Interviewer: The target is 6135_t:CDS:1 from Paraglomus, possibly a single domain of it: MSVAAREFVERKIAENAVILFVKNWCPYCRRAEATINNLVDQYEKVDLAKMPEGEPEGSDIQEYLYQKTKQSTVPNIFIRQQHIGGNDRLQELVANKSIQKILEKL

The starting nanobody, numbered sequentially along its chain, is: EVQLVESGGGLVQAGGSLGLSCSASGLIFSENKMGWYRQAPGKQREFVARIMVFGRTRYADTVKGRFTISRDNAKNTVYLQMNSLKPEDTAVYYCSSRSGFSPDYWGQGTLVTVSS

Folding the sequences together gives this model.
């Protein structure tokens, strides 16, 4: 497990009220982002397929996210440092309006 | 087929108030974020206010505390209440609608003139 990946992930989650870990080619990621874009004015994303030089490899980040959440898939979504899950879970929370309660604490 | 129709524009004295409405058709209103932009003569169109699907709002710094955006999903209508109007608020006001990352839809605009 990469210490750099852990530190990166925890910093990103702590610094951003709404954050998605994605891969830019993933259609479920694009759907989740579109849904989030309807709900909030700003959100952060980390594209695991296009990590900048000097930052951890996307695969190391994904491995840490699995250790942290038991989710190996993208999108991997956090709101107010709480693990929401993937696109299916996000869509469920929107459909039953439970996401409103989560968003009110922003 | 999407249509956004603004109304409520007119001439108002500085310090006064004016309410704008925008009626939407041809879309699933409750699934769209709605916004207001304005364009003064010879200037670029600028953001005024936005209201998200579940009601979170954002305002341009120049209108915070004076303007209020709201929505009524039962009437497919978004509103802009403008208080404490200044001459620099004079512009054509445009309603916008967007879902996800699709292109925005725009209305034809309604003119607001604020006289000193």
């Amino acid at each position: 497990m990469s210490v750099a990946a852990r530190e990166f992930v925890e910093r990103k989650i702590a610094e951003n009220a709404v954050i998605l870990f994605v891969k830019n080619w993933c259609p479920y990621c694009r759907r989740a982002e579109a849904t989030i874009n309807n709900l909030v004015d700003q959100y952060e994303k980390v594209d695991l397929a296009k990590m900048p030089e000097g930052e951890p490899e996307g695969s190391d980040i994904q491995e840490y996210l699995y250790q942290k959440t038991k989710q190996s898939t993208v999108p991997n979504i956090f709101i107010r440092q709480q693990h929401i899950g993937g696109n299916d879970r996000l869509q469920e929370l929107v459909a039953n309006k439970s996401i409103q309660k989560i968003l009110e604490k922003l | 087929e999407v249509q956004l129709v603004e109304s409520g524009g007119g001439l108002v004295q500085a310090g006064g108030s004016l309410g704008l409405s925008c009626s939407a058709s041809g879309l699933i209103f409750s699934e769209n974020k709605m916004g207001w932009y304005r364009q003064a003569p010879g200037k670029q169109r600028e953001f005024v206010a936005r209201i998200m699907v579940f009601g979170r709002t954002r305002y341009a710094d120049t209108v915070k505390g004076r303007f209020t955006i709201s929505r009524d999903n039962a009437k497919n209508t978004v509103y802009l209440q403008m208080n404490s109007l200044k001459p620099e608020d004079t512009a054509v006001y445009y309603c916008s609608s967007r879902s996800g990352f699709s292109p925005d839809y725009w209305g034809q605009g309604t003119l607001v003139t604020v006289s000193s």

Designer: Every structure and binding outcome here comes from prediction, and none from measurement.

Interviewer: The first design changes the binder's F to P at position 54 and R to K at 56. Is it expected to keep, gain or lose binding?

Designer: It is likely to lose a great deal, and no reliable complex emerges. Both positions lie in CDR2. F54 rests against the target's L39, V94, I99 and Q100, while R56 hydrogen-bonds to the target's L103 backbone and leans on L106. Proline shrinks the nonpolar surface and constrains the loop, and lysine lacks arginine's broad hydrogen-bonding head. Either could be responsible.

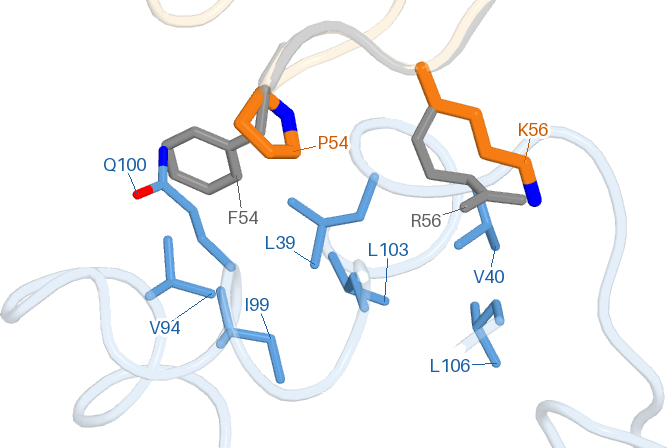
F to P at 54 and R to K at 56, overlaid on the earlier pose near target L39, I99 and L103, with old side chains gray, new ones orange and target residues blue. Here and below, any dashes link polar atoms that lie close in one sampled model; the text goes by what most predictions agree on, which may be fewer bonds.

Interviewer: Evaluate the effect of R to G at position 58 on affinity.

Designer: Predicted affinity falls sharply. R58, also in CDR2, lies against D41 in a target loop and forms a salt bridge with it. With glycine, the binder has no dependable placement. Losing the side chain's contact may be the cause, as may the extra backbone flexibility.

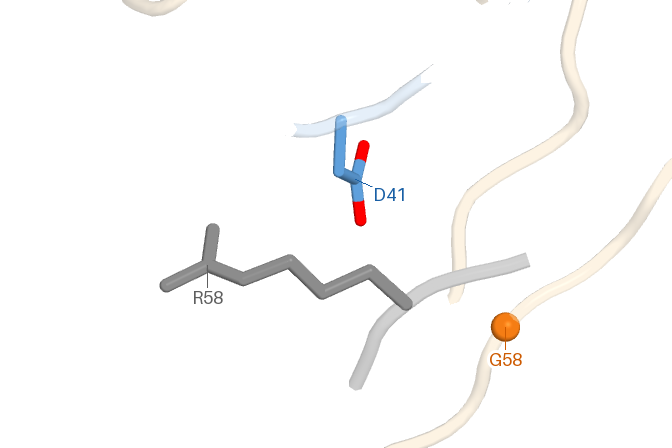
R to G at 58, beside target D41.

Interviewer: With R to N at position 58, does the binder attach better than before?

Designer: No, it is predicted to attach about as before, so the starting design stays. N58 still lies against the target's D41, with a hydrogen bond replacing the salt bridge. Set beside glycine, this suggests that the position needs a partner for D41 but can do without a charge.

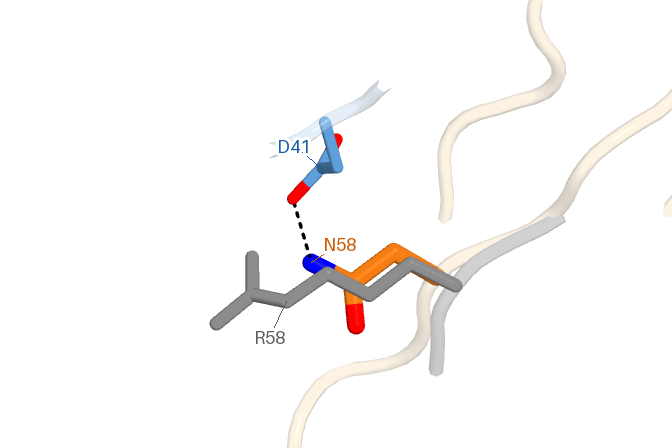
R to N at 58, beside target D41.

Interviewer: True or false: F to N at position 54, R to Y at 56, G to S at 100 and F to Y at 101 would outperform the best design so far.

Designer: False, it is expected to do far worse, with no credible pose. Asparagine brings a polar group to a largely nonpolar patch, and tyrosine replaces a flexible arginine with a rigid ring. In CDR3, the binder's G100 backbone normally hydrogen-bonds to the target's helical N37 and N38, and F101 covers target E33, A34 and N37. With both loops altered, I cannot single out a cause.

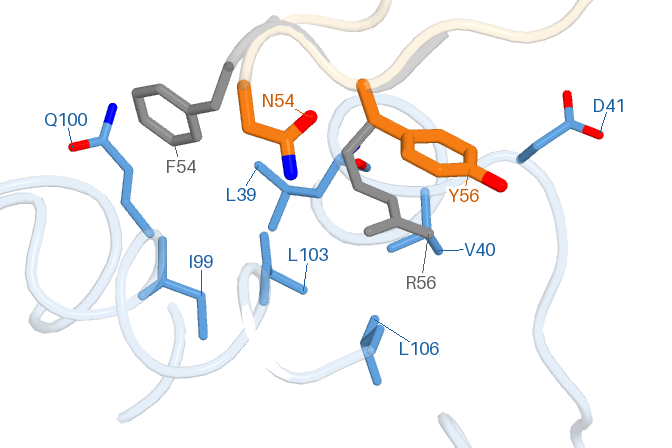
R to Y at 56 and F to N at 54, overlaid on the earlier pose near target L39, I99 and L103.

Interviewer: Do R to K at position 56 and R to L at 98 enhance affinity?

Designer: No, predicted affinity is greatly diminished, and the pose becomes uncertain. The binder's R98, in CDR3, only grazes target N38, whereas R56 reaches target L103 and L106. Lysine at 56 has now appeared twice in poor designs, but never alone, so the change at 98 could also matter.

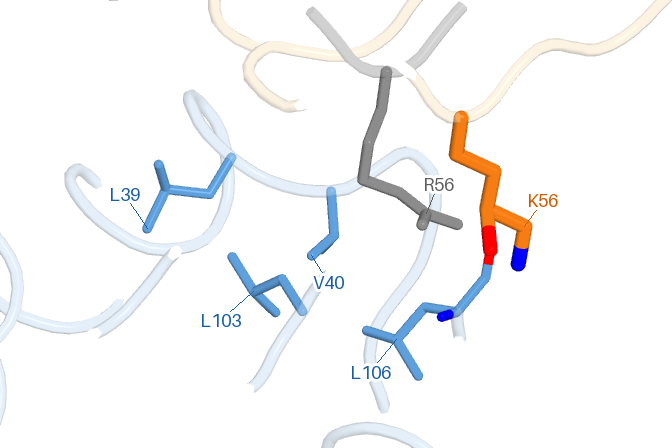
R to K at 56, near target L39, V40, L103 and L106.

Interviewer: Is R to V at position 56 expected to keep, gain or lose binding?

Designer: It is likely to keep it, and the starting design remains the reference. Valine gives up the contacts with target L103 and L106 and merely brushes L39. Arginine's hydrogen bond therefore looks dispensable, perhaps because a nonpolar side chain is comfortable among these leucines.

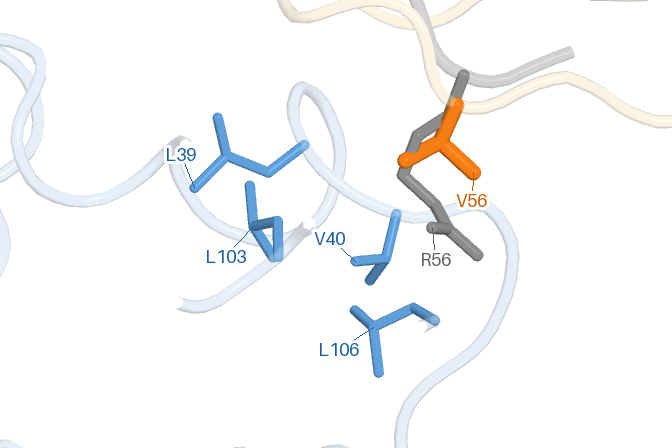
R to V at 56, near target L39, V40, L103 and L106.

Interviewer: What is the effect on affinity of R to L at position 56 with S to T at 99?

Designer: Predicted affinity increases, and this becomes the best design so far. L56 loses arginine's hydrogen bond but settles against target L103 and L106, which valine does not reach. In CDR3, T99 hydrogen-bonds to target N38, which serine only skims. Both are plausible contributors, and neither is isolated.

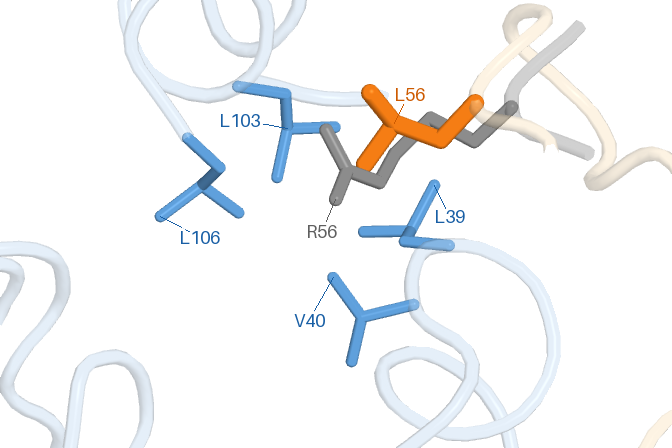
R to L at 56, near target L39, V40, L103 and L106.

Interviewer: Take N to S at position 32, F to L at 54, R to K at 98 and T to S at 99. Does that attach better?

Designer: No, it is predicted to attach less well. L54 keeps target L39 and Q100 but loses V94 and I99. S99 gives up the hydrogen bond to target N38, and the binder's M52 also leaves N38, although L56 picks up target V40. Position 32, in CDR1, makes no lasting contact either way, and 98 stays marginal. The lost contacts may together explain the decline.

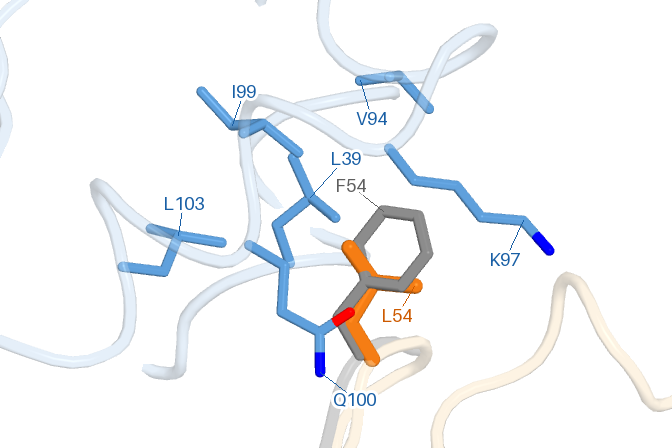
F to L at 54, near target L39, V94, I99 and Q100.

Interviewer: True or false: F to L at position 101 with D to E at 104 would beat the best design so far.

Designer: False, the two are predicted to tie, so neither substitution is kept. L101 still covers target E33, A34 and N37, but not R30, which F101 reaches in the current best design. The binder's M52 and T99 lose their contacts with target N38, and position 104 makes no steady contact. An aromatic ring seems unnecessary at 101.

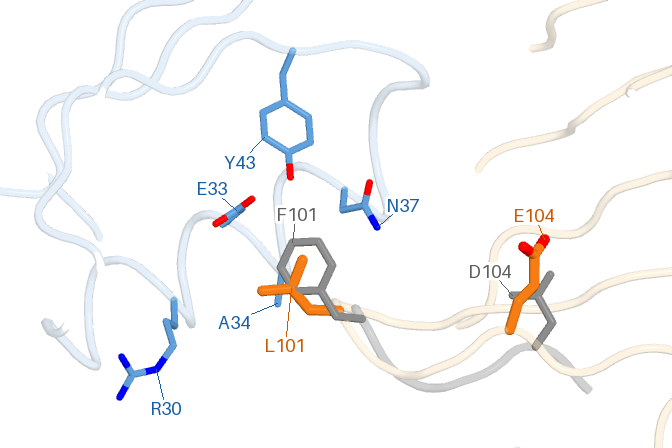
F to L at 101 and D to E at 104, with target R30, E33, A34 and N37.

Interviewer: Is affinity enhanced by F to L at position 54 with R to Q at 98?

Designer: No, it is predicted to be much diminished, and no convincing complex forms. Leucine offers less surface than phenylalanine to the patch around target L39 and I99, and glutamine removes a charge at the fringe of target N37 and N38. Those modest changes do not readily explain so large a drop.

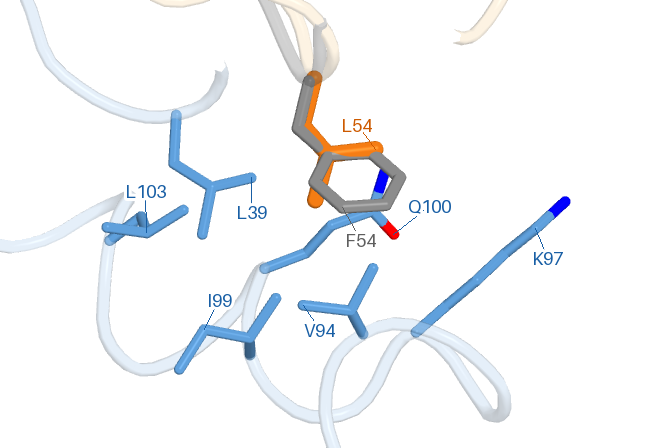
F to L at 54, overlaid on the earlier pose near target L39, V94, I99 and Q100.

Interviewer: Consider V to L at position 53, F to I at 54, R to H at 58 and T to S at 99. Is binding kept, gained or lost?

Designer: Much of it is likely to be lost, with no trustworthy pose. The binder's V53 sits against target N38 and joins it through a backbone-to-backbone hydrogen bond. Reshaping 53 and 54 might disturb that fit, while histidine may serve target D41 poorly and serine may release N38. Their effects cannot be separated.

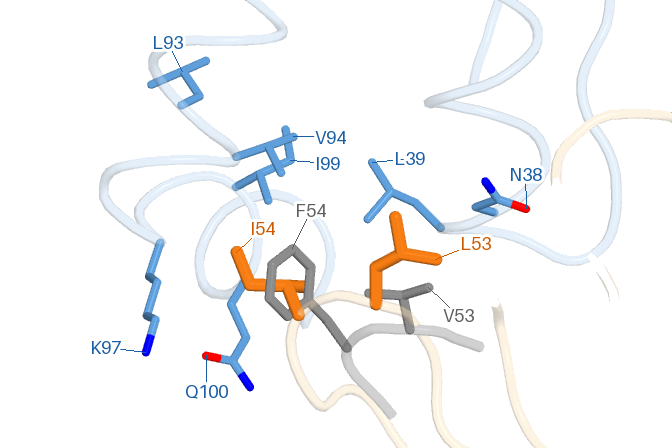
F to I at 54 and V to L at 53, near target N38, L39, I99 and Q100.

Interviewer: Evaluate R to N at position 58, R to Q at 98, F to L at 101 and D to E at 104.

Designer: Computed affinity increases, and all four are carried forward. N58 trades the salt bridge with target D41 for a hydrogen bond, and L101 retains target E33, A34 and N37 while releasing R30. Q98 stays peripheral, E104 has no steady partner, and T99 loses its hydrogen bond to target N38. The contacts do not explain the gain, and the changes at 58, 101 and 104 look neutral in earlier designs.

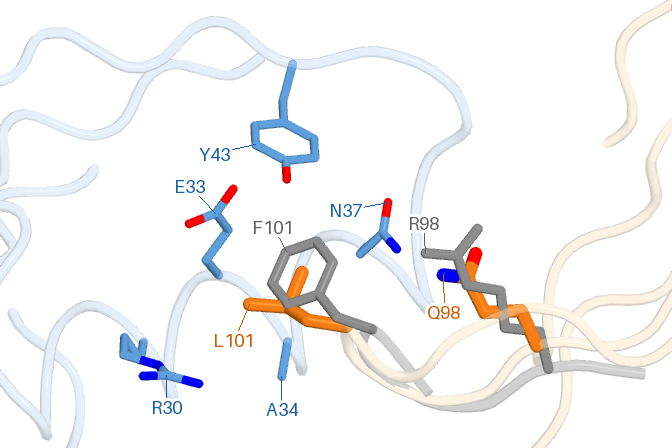
F to L at 101 and R to Q at 98, with target R30, E33, A34 and N37.

Interviewer: Does the binder attach better with F to H at position 54, L to S at 56, N to R at 58 and T to S at 99?

Designer: No, it is predicted to attach far less well. H54 touches target L39 and Q100 and hydrogen-bonds to the L39 backbone, but loses V94 and I99. L56, by now only lightly touching target L39, V40, L103 and L106, becomes a serine that brushes just L39. R58 restores its salt bridge, and 99 stays marginal. I suspect the new polar bonds cannot repay the loss of nonpolar character at 54 and 56.

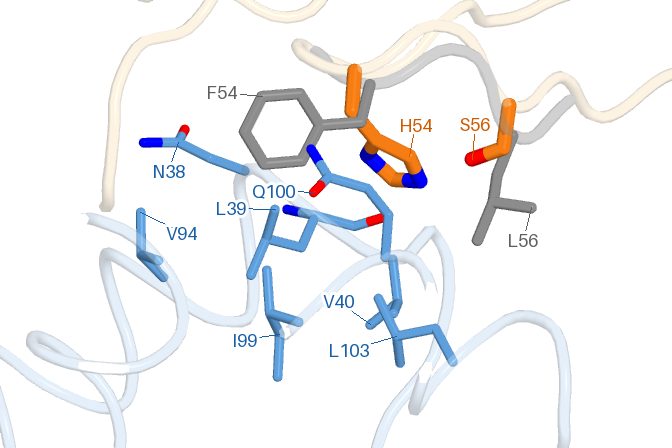
F to H at 54 and L to S at 56, near target L39, I99, Q100 and L103.

Interviewer: True or false: G to N at position 100 would outperform the best design so far.

Designer: False, it is expected to fall far behind, with no reliable placement. The binder's G100 brings its backbone close enough to hydrogen-bond with target N37 and N38. A side chain probably crowds that helix or disfavors the loop shape that glycine permits.

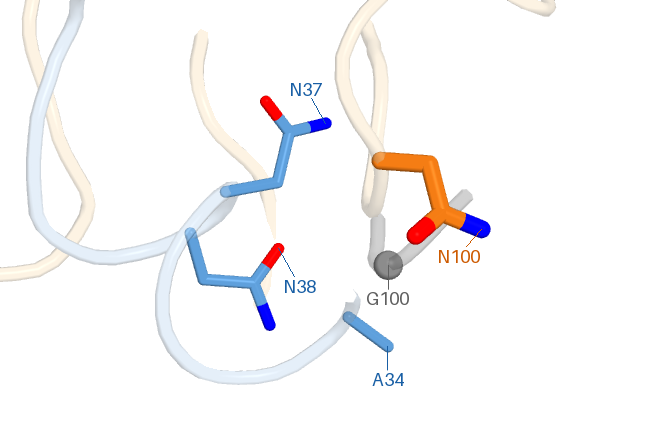
G to N at 100, overlaid on the earlier pose beside target A34, N37 and N38.

Interviewer: Does F to L at position 54, on its own, enhance affinity?

Designer: Yes, predicted affinity is enhanced, giving a new best design so far. L54 holds target L39 and Q100 and gives up V94 and I99, so the contacts do not account for the improvement. The same substitution appears in two poorer designs, one of which differs from this one only at 58, 101 and 104. Its value seems to depend on the rest of the binder.

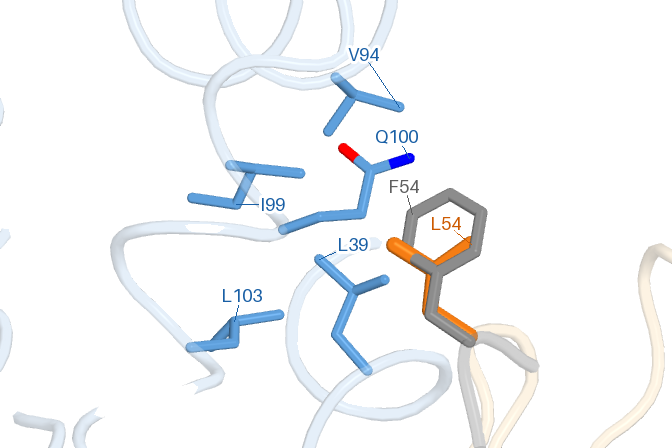
F to L at 54, near target L39, V94, I99 and Q100.

Interviewer: What about N to S at position 32, L to G at 56, N to R at 58 and Q to R at 98: keep, gain or lose?

Designer: That is likely to lose binding. G56 abandons leucine's light contacts with the target's nonpolar residues, and the binder's M52 slips off target N38. R58 regains the salt bridge to target D41, and K33 in CDR1 gains contacts with target N37 and the V40 backbone. Positions 32 and 98 change little. Glycine may loosen CDR2, though nothing isolates it.

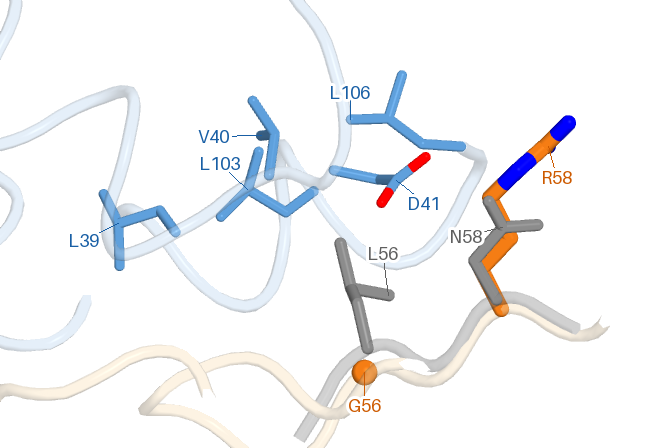
N to R at 58 and L to G at 56, near target V40, D41, L103 and L106.

Interviewer: How does R to Y at position 50 affect affinity?

Designer: Predicted affinity drops steeply, and the pose is no longer dependable. R50, in CDR2, supplies the remaining salt bridge to target D41. Tyrosine is neutral and bulky, so lost charge pairing, poor fit or both are likely causes.

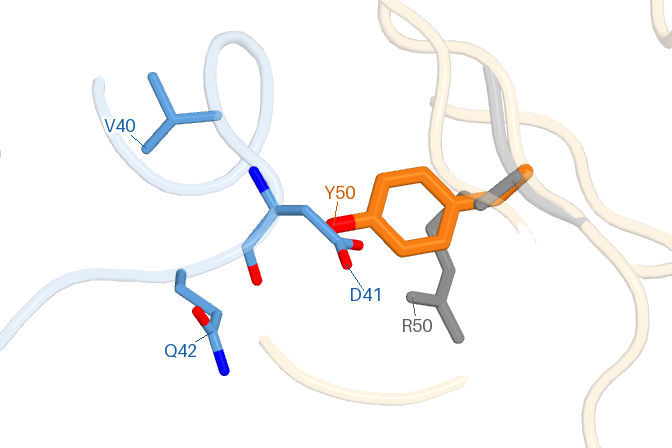
R to Y at 50, overlaid on the earlier pose beside target V40, D41 and Q42.

Interviewer: With E to D at position 31, R to K at 50, L to A at 54 and L to K at 56, does it attach better?

Designer: No, it is predicted to attach far less well, with no credible complex. E31, in CDR1, only skims target N38. Lysine at 50 keeps the charge but changes the geometry offered to target D41, alanine offers little to target L39 and Q100, and lysine at 56 puts a charge beside leucines. The blame could lie with several of these.

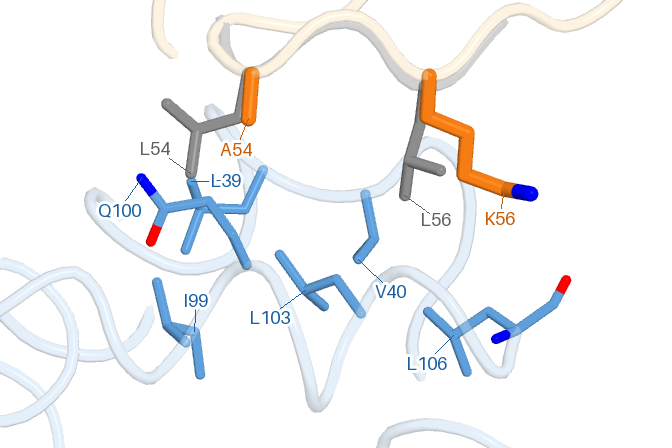
L to K at 56 and L to A at 54, overlaid on the earlier pose near target L39, Q100, L103 and L106.

Interviewer: Which design comes out best overall?

Designer: The one made by the lone F to L substitution at 54. It carries L54, L56, N58, Q98, T99, L101 and E104, has a confidently modelled interface, and is predicted to bind far better than the start.

Its sequence is: EVQLVESGGGLVQAGGSLGLSCSASGLIFSENKMGWYRQAPGKQREFVARIMVLGLTNYADTVKGRFTISRDNAKNTVYLQMNSLKPEDTAVYYCSSQTGLSPEYWGQGTLVTVSS

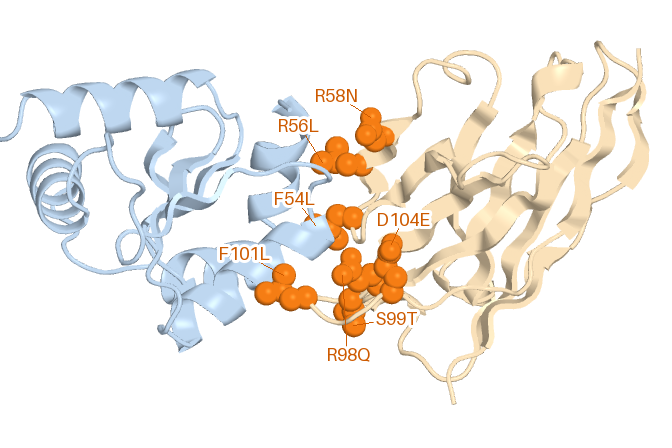
The final complex, with the target pale blue, the binder pale orange and side chains that differ from the start as orange spheres.

Interviewer: What does this target want from a binder?

Designer: The predictions favor a close fit along the target's stretch from N37 to D41. The binder's K33 hydrogen-bonds to N37, the backbones of V53 and G100 engage N38, and M52 spans N38 to D41. For target D41, they favor arginine at binder position 50, with asparagine or arginine at 58.

They also favor nonpolar side chains at 54, facing target L39 and Q100, and at 101, against the helix bearing E33 and A34. Leucine or phenylalanine can serve at either, with leucine preferred at 54 only in the final background. Leucine suits 56, although valine and arginine are tolerated in the starting design.

The clearest things to avoid are tyrosine at 50, glycine at 58 and asparagine in place of G100. Polar or very small residues at 54 and lysine at 56 also fare badly, though always alongside other substitutions.